# Antibody replacements against a DUF4258 domain-containing protein

The target was a DUF4258 domain-containing protein from Microvirgula aerodenitrificans.

Target sequence (residues unprefixed): MITAELRDWLRVAAAENRILITLHAQQRMLERNISRIMIKKCLLLGTLIEGPSFDSAHNSDICKLGYYMAGCNYQVVAARSRDDPYAIVVTVINKETGHV

Starting Fv (heavy chain H:, light chain L:, each numbered sequentially): VH: QVQLVQSGAEVKKPGASVKVSCKASGYIDTIDNMHWVRQAPGQRLEWMGWILFLPPLARYSQKFQDRVTITRDTSTTTAYMELSSLRSEDTAVYYCALSDFTDTGNVFLIWGQGTMVTVSS VL: DIVMTQSPDSLAVSLGERATINCKSSQSLLLSYTKQNMLAWYQQKPGQPPNLLIYWASTRASGVPDRFSGSGSGTDFTLTISSLQAEDVAVYYCHQLYSSPRTFGGGTKVEIK

The predicted pose of the binder on its target:
Amino acid sequence: MITAELRDWLRVAAAENRILITLHAQQRMLERNISRIMIKKCLLLGTLIEGPSFDSAHNSDICKLGYYMAGCNYQVVAARSRDDPYAIVVTVINKETGHV
Amino acid sequence: QVQLVQSGAEVKKPGASVKVSCKASGYIDTIDNMHWVRQAPGQRLEWMGWILFLPPLARYSQKFQDRVTITRDTSTTTAYMELSSLRSEDTAVYYCALSDFTDTGNVFLIWGQGTMVTVSS
Amino acid sequence: DIVMTQSPDSLAVSLGERATINCKSSQSLLLSYTKQNMLAWYQQKPGQPPNLLIYWASTRASGVPDRFSGSGSGTDFTLTISSLQAEDVAVYYCHQLYSSPRTFGGGTKVEIK
Repeated sequence: MITAELRDWLRVAAAENRILITLHAQQRMLERNISRIMIKKCLLLGTLIEGPSFDSAHNSDICKLGYYMAGCNYQVVAARSRDDPYAIVVTVINKETGHV
Repeated sequence: QVQLVQSGAEVKKPGASVKVSCKASGYIDTIDNMHWVRQAPGQRLEWMGWILFLPPLARYSQKFQDRVTITRDTSTTTAYMELSSLRSEDTAVYYCALSDFTDTGNVFLIWGQGTMVTVSS
Repeated sequence: DIVMTQSPDSLAVSLGERATINCKSSQSLLLSYTKQNMLAWYQQKPGQPPNLLIYWASTRASGVPDRFSGSGSGTDFTLTISSLQAEDVAVYYCHQLYSSPRTFGGGTKVEIK
């Protein structure tokens, strides 16, 4: 569970469209105006902001990735479940603070 | 609306190589992956590999990785699949396909028309 | 690799009658997180690429007639055509989307009896 291994795993999962968006994350996407394509681009091209960390409750390795597109600075909280071969989008964050 | 248009049919001898092109026309997301799938006569569909246009990443089926190379030209939105050391069992229709990243769960939604490659002496 | 086995290889059904196609995977296609089954069904007519019918084992794709339905979970899946029409003559494939490589079933040819 090293940083480069998780980052590469998430990138490959995204490239193969092995992405699961939880109900919670879907609700946050609607609230924060973040599209599915923005999720995929963040998983492919985003930079590590936080993590990795292990979540024993869900048997998963979690990190936070950041990306900028379409005038939007946003973050994706993504996990590698050890039970499924899919990347899990746990939540999303719109970071449009600081614009005047 | 996206359409995938492939290059024309090819007849090759054993030991040669073939390079099939797949051009996307219409709107396409630059991060979409392009898959290559083949179908020998009377046989099942067989996945060969995929490529992304940006970032430039390719992955291959283990069965084909020693003989297949998938490339792209971003300026023409065209992917290429080259299969080397051809054998008679490589006679098949070769398809390109875009996977759908929406609510359909990663299915192959947009397909090219197919390219027949015949390997015979 | 996940092996996908379809049965029967071919099926002859009278117009208006039910056609049933089975697909079995060598391992479960059920995602534990969402409880979705990562299985799709395609229809392929001669000289054409495959056309999507069903995804997530049971959800019809846009524009697919109500007579097509999918069922099953885990390792055992079924495509049902409730009232066969002339235009349904084709080969049908299941396709697992659980893990790479994403493998296809061997196909089931459906004909009019």

All structures and binding effects below, however plausible, were computed rather than measured.

## 1. H:I31L

H:I31, in CDR-H1, rested against the target's helical residues I37, K40, K41 and L44. Taken alone, H:I31L was predicted to bind about as tightly as the parent, the best design so far, and was not kept. Leucine lost I37, retained the others and hydrogen-bonded through its backbone to K40, suggesting that either isomer could cover this patch.

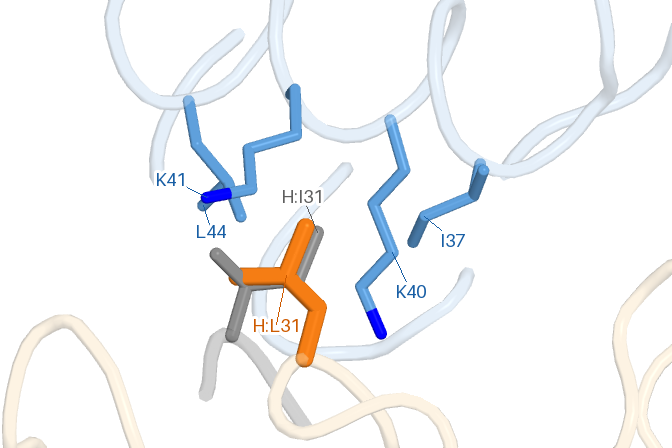
H:I31L beside I37, K40, K41 and L44, with the old side chain gray, the new one orange and target residues blue. Throughout, dashed lines are the polar contacts of just the one model drawn; only those that persist from model to model count as bonds in the text.

## 2. L:S99D

L:S99, in CDR-L3, lay against P85. The L:S99D mutant behaved in the model as the parent's equal and was set aside. Aspartate kept that contact, and its charge found no partner.

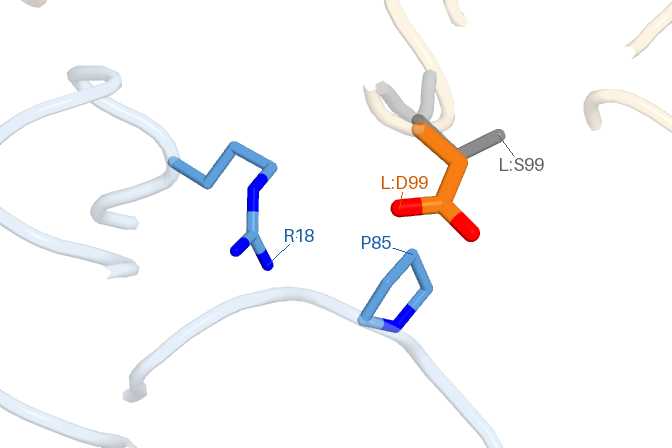
L:S99D with R18 and P85.

## 3. H:N106P

H:N106, in CDR-H3, touched N17 and hydrogen-bonded to the E16 backbone. The computed verdict on H:N106P was beneficial, and it became the parent. Proline kept N17 but lost the hydrogen bond, so the contacts did not explain the gain. Its ring may have stiffened the loop in a suitable shape.

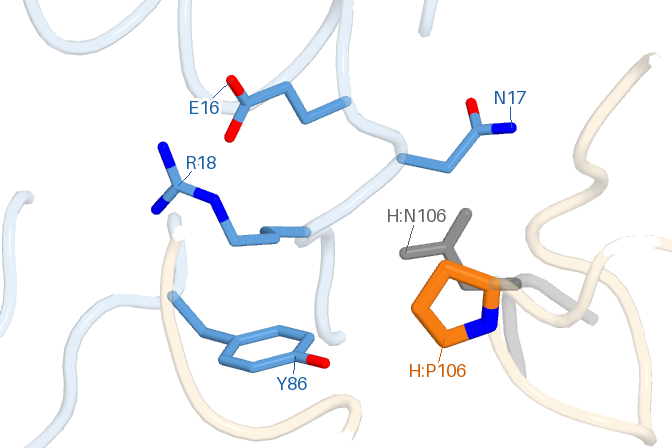
H:N106P with E16, N17, R18 and Y86.

## 4. L:L31E

L:L31, in CDR-L1, nestled against L20, D84 and Y86. On its own, L:L31E was expected to bind less tightly than the parent and was dropped. Glutamate reached the same residues but brought negative charge near D84, and L:Y33 lost its backbone hydrogen bond there. Repulsion within a partly hydrophobic site was the likely cost.

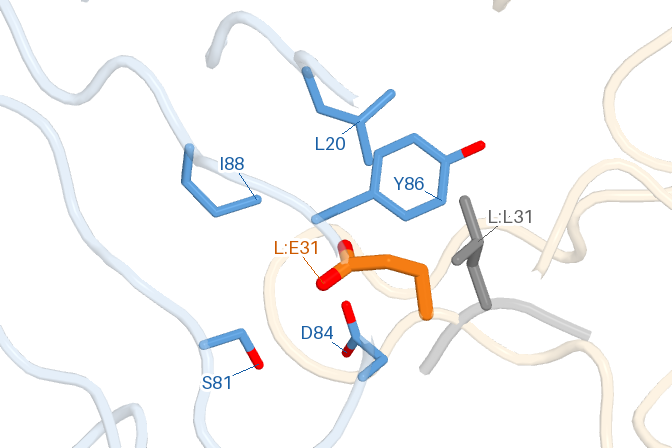
L:L31E with L20, D84 and Y86.

## 5. H:I31V, H:S99Q and H:F101D

H:I31 contacted K40, K41 and L44, while in CDR-H3, H:S99 hydrogen-bonded to N17 and H:F101 lay among N17, I19, R36 and K40. The mutant behaved as a severely compromised binder in the prediction and was discarded. Glutamine still bonded to N17, but valine made no lasting contact and aspartate only grazed R36. Lost hydrophobic packing probably mattered, although no replacement was isolated.

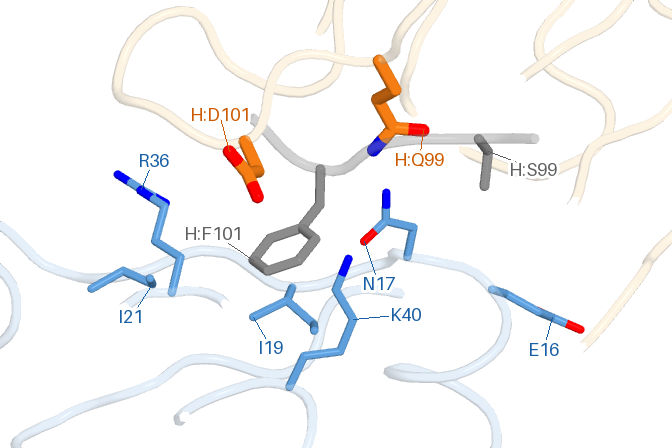
H:F101D and H:S99Q with N17, I19, R36 and K40.

## 6. H:N33D

H:N33, in CDR-H1, hydrogen-bonded to the A15 backbone. The predicted effect of H:N33D was detrimental, and the parent stayed. Aspartate bonded to N17 and formed a salt bridge with K40, but the antibody shifted and CDR-H2 lost contacts with E16, L44 and L45. Unable to donate a hydrogen bond as asparagine does, aspartate may have released an anchor.

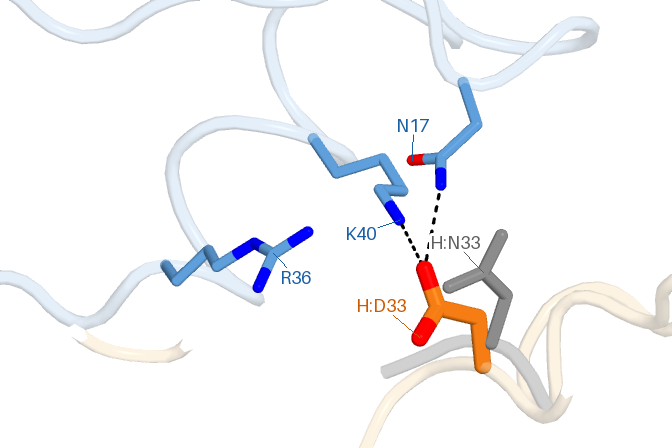
H:N33D with N17, R36 and K40, the old binder laid onto the new pose.

## 7. L:Y33F

L:Y33, in CDR-L1, packed against L20, T22 and I88, and its backbone bonded to D84. By itself, L:Y33F was predicted to bind more tightly than the parent, which it succeeded. Phenylalanine kept these contacts and added H58, while L:Y98 gained a hydrogen bond to D84. Shedding the hydroxyl probably suited this largely nonpolar surface.

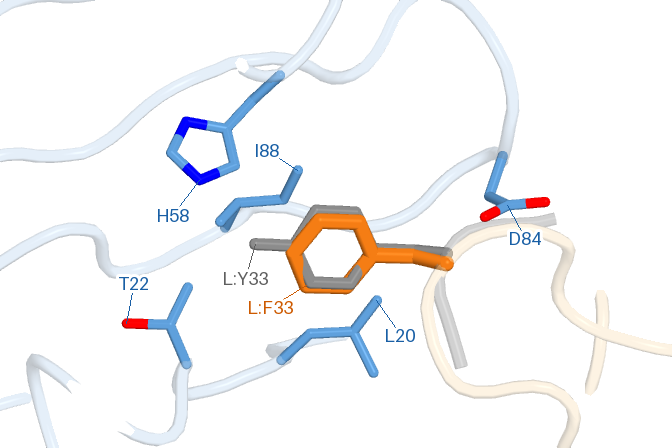
L:Y33F with L20, T22, H58, D84 and I88.

## 8. H:T30D

H:T30, in CDR-H1, only brushed I37. The H:T30D mutant was modelled as a binder equivalent to the parent and was not retained. Aspartate made no stable contact, consistent with a peripheral position.

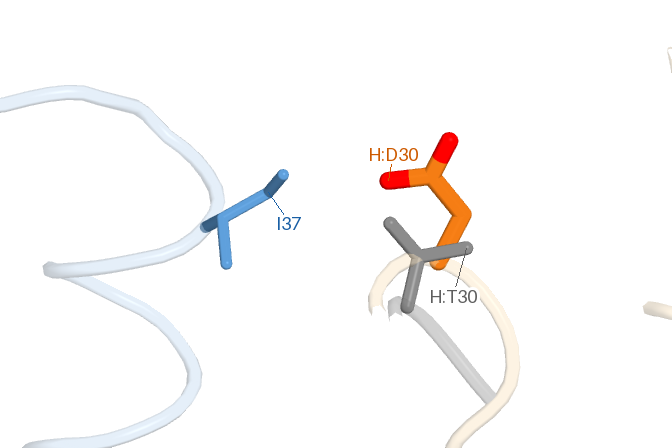
H:T30D with I37.

## 9. L:S100L

L:S100, in CDR-L3, hydrogen-bonded to E16. The computed verdict on L:S100L was detrimental, so it was rejected. Leucine scarcely reached E16, H:W50 also lost its bond to that residue, and H:L52 left A15 and L44. New salt bridges elsewhere apparently did not compensate for losing a small donor beside the carboxylate.

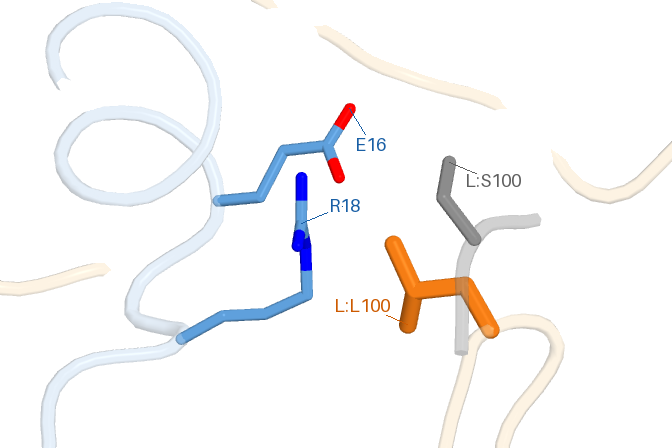
L:S100L with E16 and R18.

## 10. L:S100E

The same serine, bonded to E16, was next replaced by glutamate. Taken alone, L:S100E was expected to bind less tightly than the parent and was not adopted. Glutamate pressed against E16, presumably exchanging a hydrogen bond for repulsion.

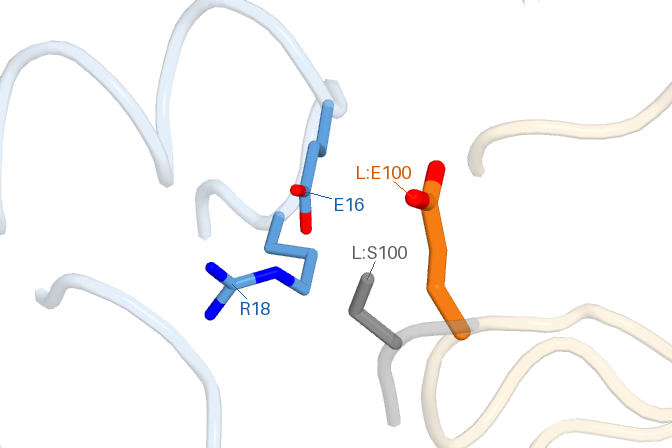
L:S100E with E16 and R18.

## 11. H:P55M

H:P55, in CDR-H2, touched the helical residues R11 and L45. The H:P55M mutant behaved in the model much like the parent, which remained. Methionine met the same residues, so its longer nonpolar chain apparently added little.

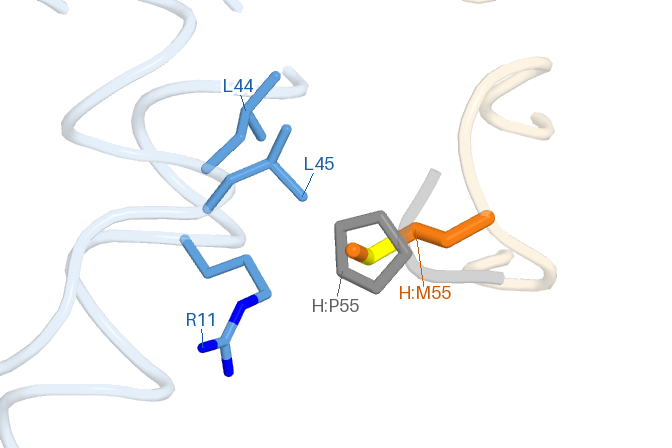
H:P55M with R11, L44 and L45.

## 12. L:L31G

L:L31, packed against L20, D84 and Y86, was now replaced by glycine. The predicted effect was detrimental, and L:L31G was dropped. Only a faint contact with D84 survived, and L:S32 lost a hydrogen bond there. Together with L:L31E, this suggested that the site needed uncharged bulk.

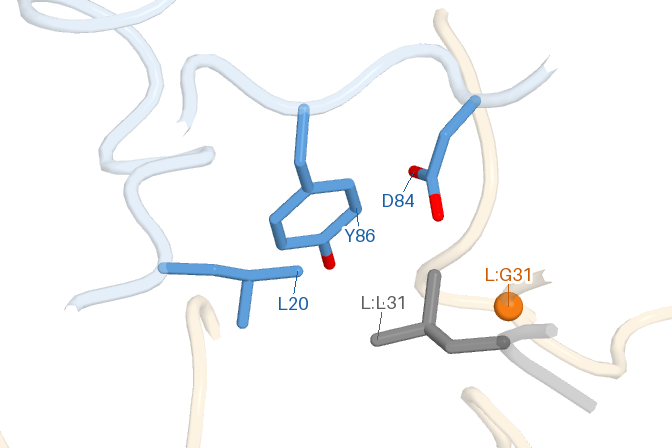
L:L31G with L20, D84 and Y86.

## 13. H:L52E, H:R59P and H:T102P

In CDR-H2, H:L52 covered A15 and L44 and H:R59 skimmed V12, while H:T102 in CDR-H3 grazed R36. Taken together, the replacements were predicted to bind far less tightly than the parent and were discarded. The antibody moved, neither new CDR-H2 residue held a contact, and the H:P102 backbone bonded to Q26. Charge on a hydrophobic patch was one plausible cause, but either proline could have distorted the binder.

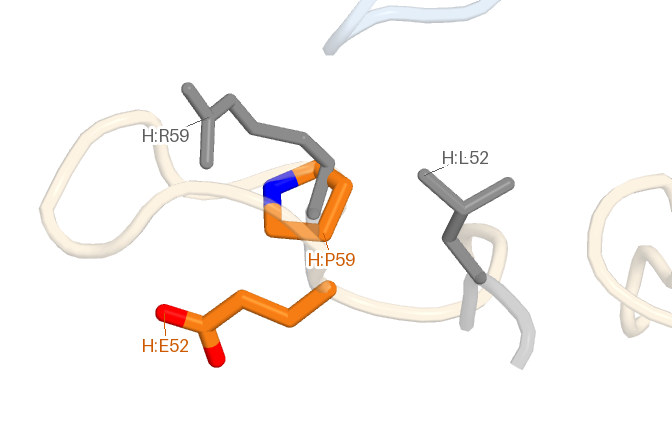
H:L52E and H:R59P, the old binder laid onto the new pose, with no target residue near enough to draw.

## 14. L:T34W

L:T34, in CDR-L1, rested on L20. The L:T34W mutant was modelled as the parent's equal and was not carried forward. Tryptophan covered L20, T22 and I88, but L:F33 lost L20 and I88, so one ring seemed merely to displace another.

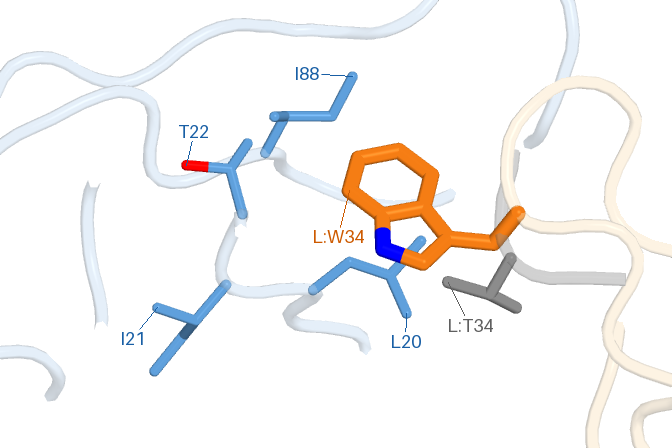
L:T34W with L20, T22 and I88.

## 15. H:P55W, L:M38Q and L:S100Y

H:P55 touched R11 and L45, L:M38 in CDR-L1 packed against Y86, and L:S100 bonded to E16. The computed verdict on the combination was strongly detrimental, and the parent stood. Tryptophan kept only L45, and glutamine just brushed L20 and Y86. Tyrosine lay against E16 and R18 and bonded to the E16 backbone, while CDR-H3 lost contacts with N17. Crowding and weaker packing may both have contributed, but their shares could not be separated.

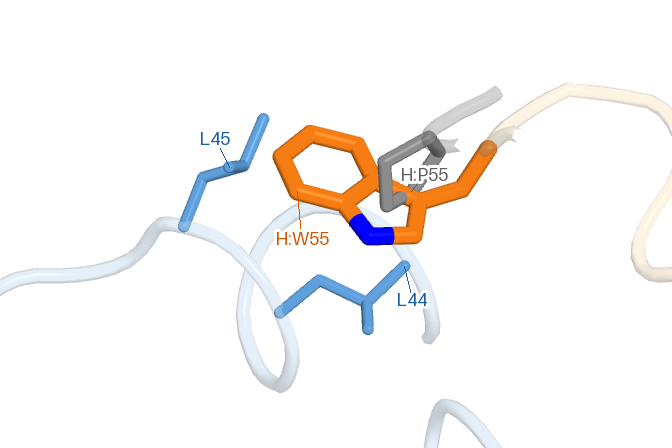
H:P55W with L44 and L45, the old binder laid onto the new pose.

## 16. H:L54I

H:L54, in CDR-H2, lightly touched L44 and L45. Alone, H:L54I was expected to bind about as tightly as the parent and was set aside. Isoleucine made no persistent contact, implying that the original one contributed little.

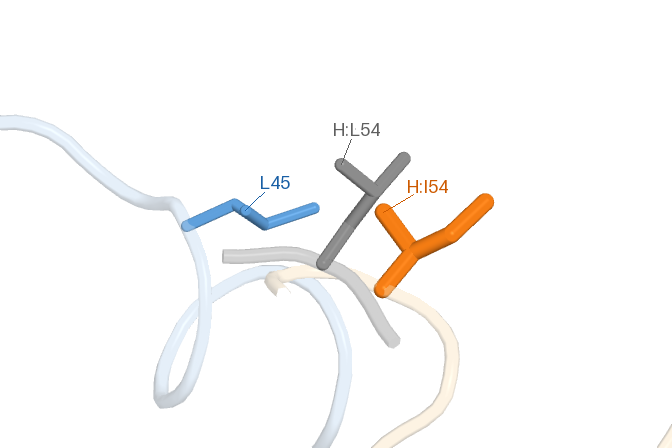
H:L54I with L45.

## 17. H:D100P, H:T102S and L:T34N

In CDR-H3, the H:D100 backbone bonded to N17 and H:T102 grazed R36, while L:T34 rested on L20. The mutant behaved as an improved binder in the prediction and became the parent. Proline kept the backbone bond, serine still grazed R36, and asparagine only brushed L20. Some neighbouring contacts with N17 and D84 disappeared, leaving the gain unexplained by contacts. Loop stiffening was conceivable, but no single replacement could be credited.

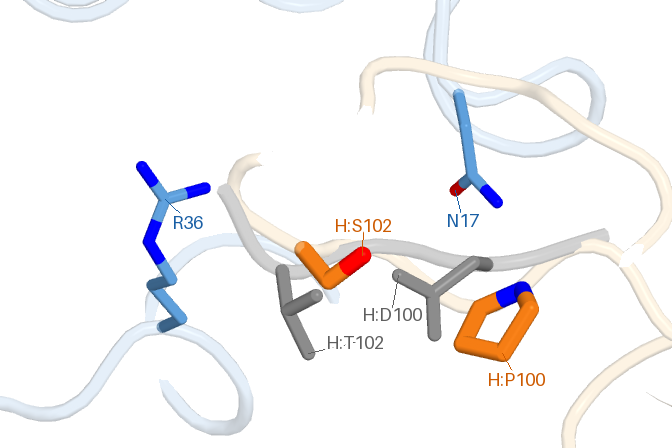
H:D100P and H:T102S with N17 and R36.

## The best design and the target's preferences

The best design carried H:D100P, H:T102S, H:N106P, L:Y33F and L:T34N. It was predicted to bind far better than the starting Fv, with a confidently modelled interface.

Final sequence: VH: QVQLVQSGAEVKKPGASVKVSCKASGYIDTIDNMHWVRQAPGQRLEWMGWILFLPPLARYSQKFQDRVTITRDTSTTTAYMELSSLRSEDTAVYYCALSPFSDTGPVFLIWGQGTMVTVSS VL: DIVMTQSPDSLAVSLGERATINCKSSQSLLLSFNKQNMLAWYQQKPGQPPNLLIYWASTRASGVPDRFSGSGSGTDFTLTISSLQAEDVAVYYCHQLYSSPRTFGGGTKVEIK

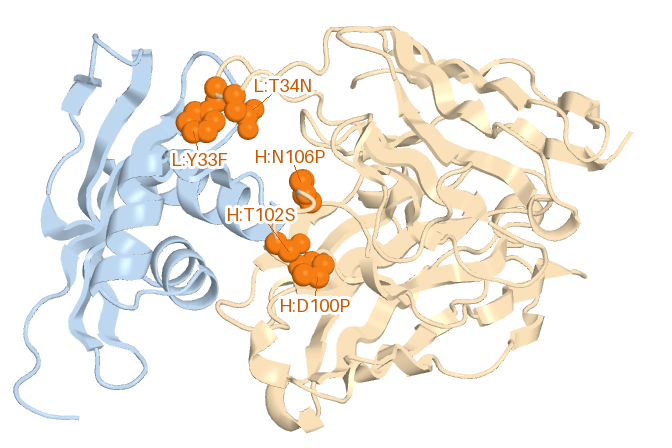
The final complex, with the target pale blue, the binder pale orange and side chains differing from the start as orange spheres.

The predictions favored nonpolar cover for the target's hydrophobic patches: L:L31 against L20 and Y86, and L:F33 over L20, T22 and I88. They also supported keeping H:F101 among I19, I21, R36, I39 and K40, H:L52 on A15 and L44, and L:M38 on Y86, although these were changed only in combinations.

At the polar sites, they favored small neutral donors, with H:N33 bonding to the A15 backbone and L:S100 to E16. Beside N17, proline was preferred at H:106 and was compatible with improvement at H:100.

The predictions argued against acidic residues facing E16 or D84, against stripping the side chain from L:31, and against larger residues at L:100. A salt bridge gained at the expense of the A15 bond brought a net loss, and extra bulk at L:34 or H:55 offered no computed advantage.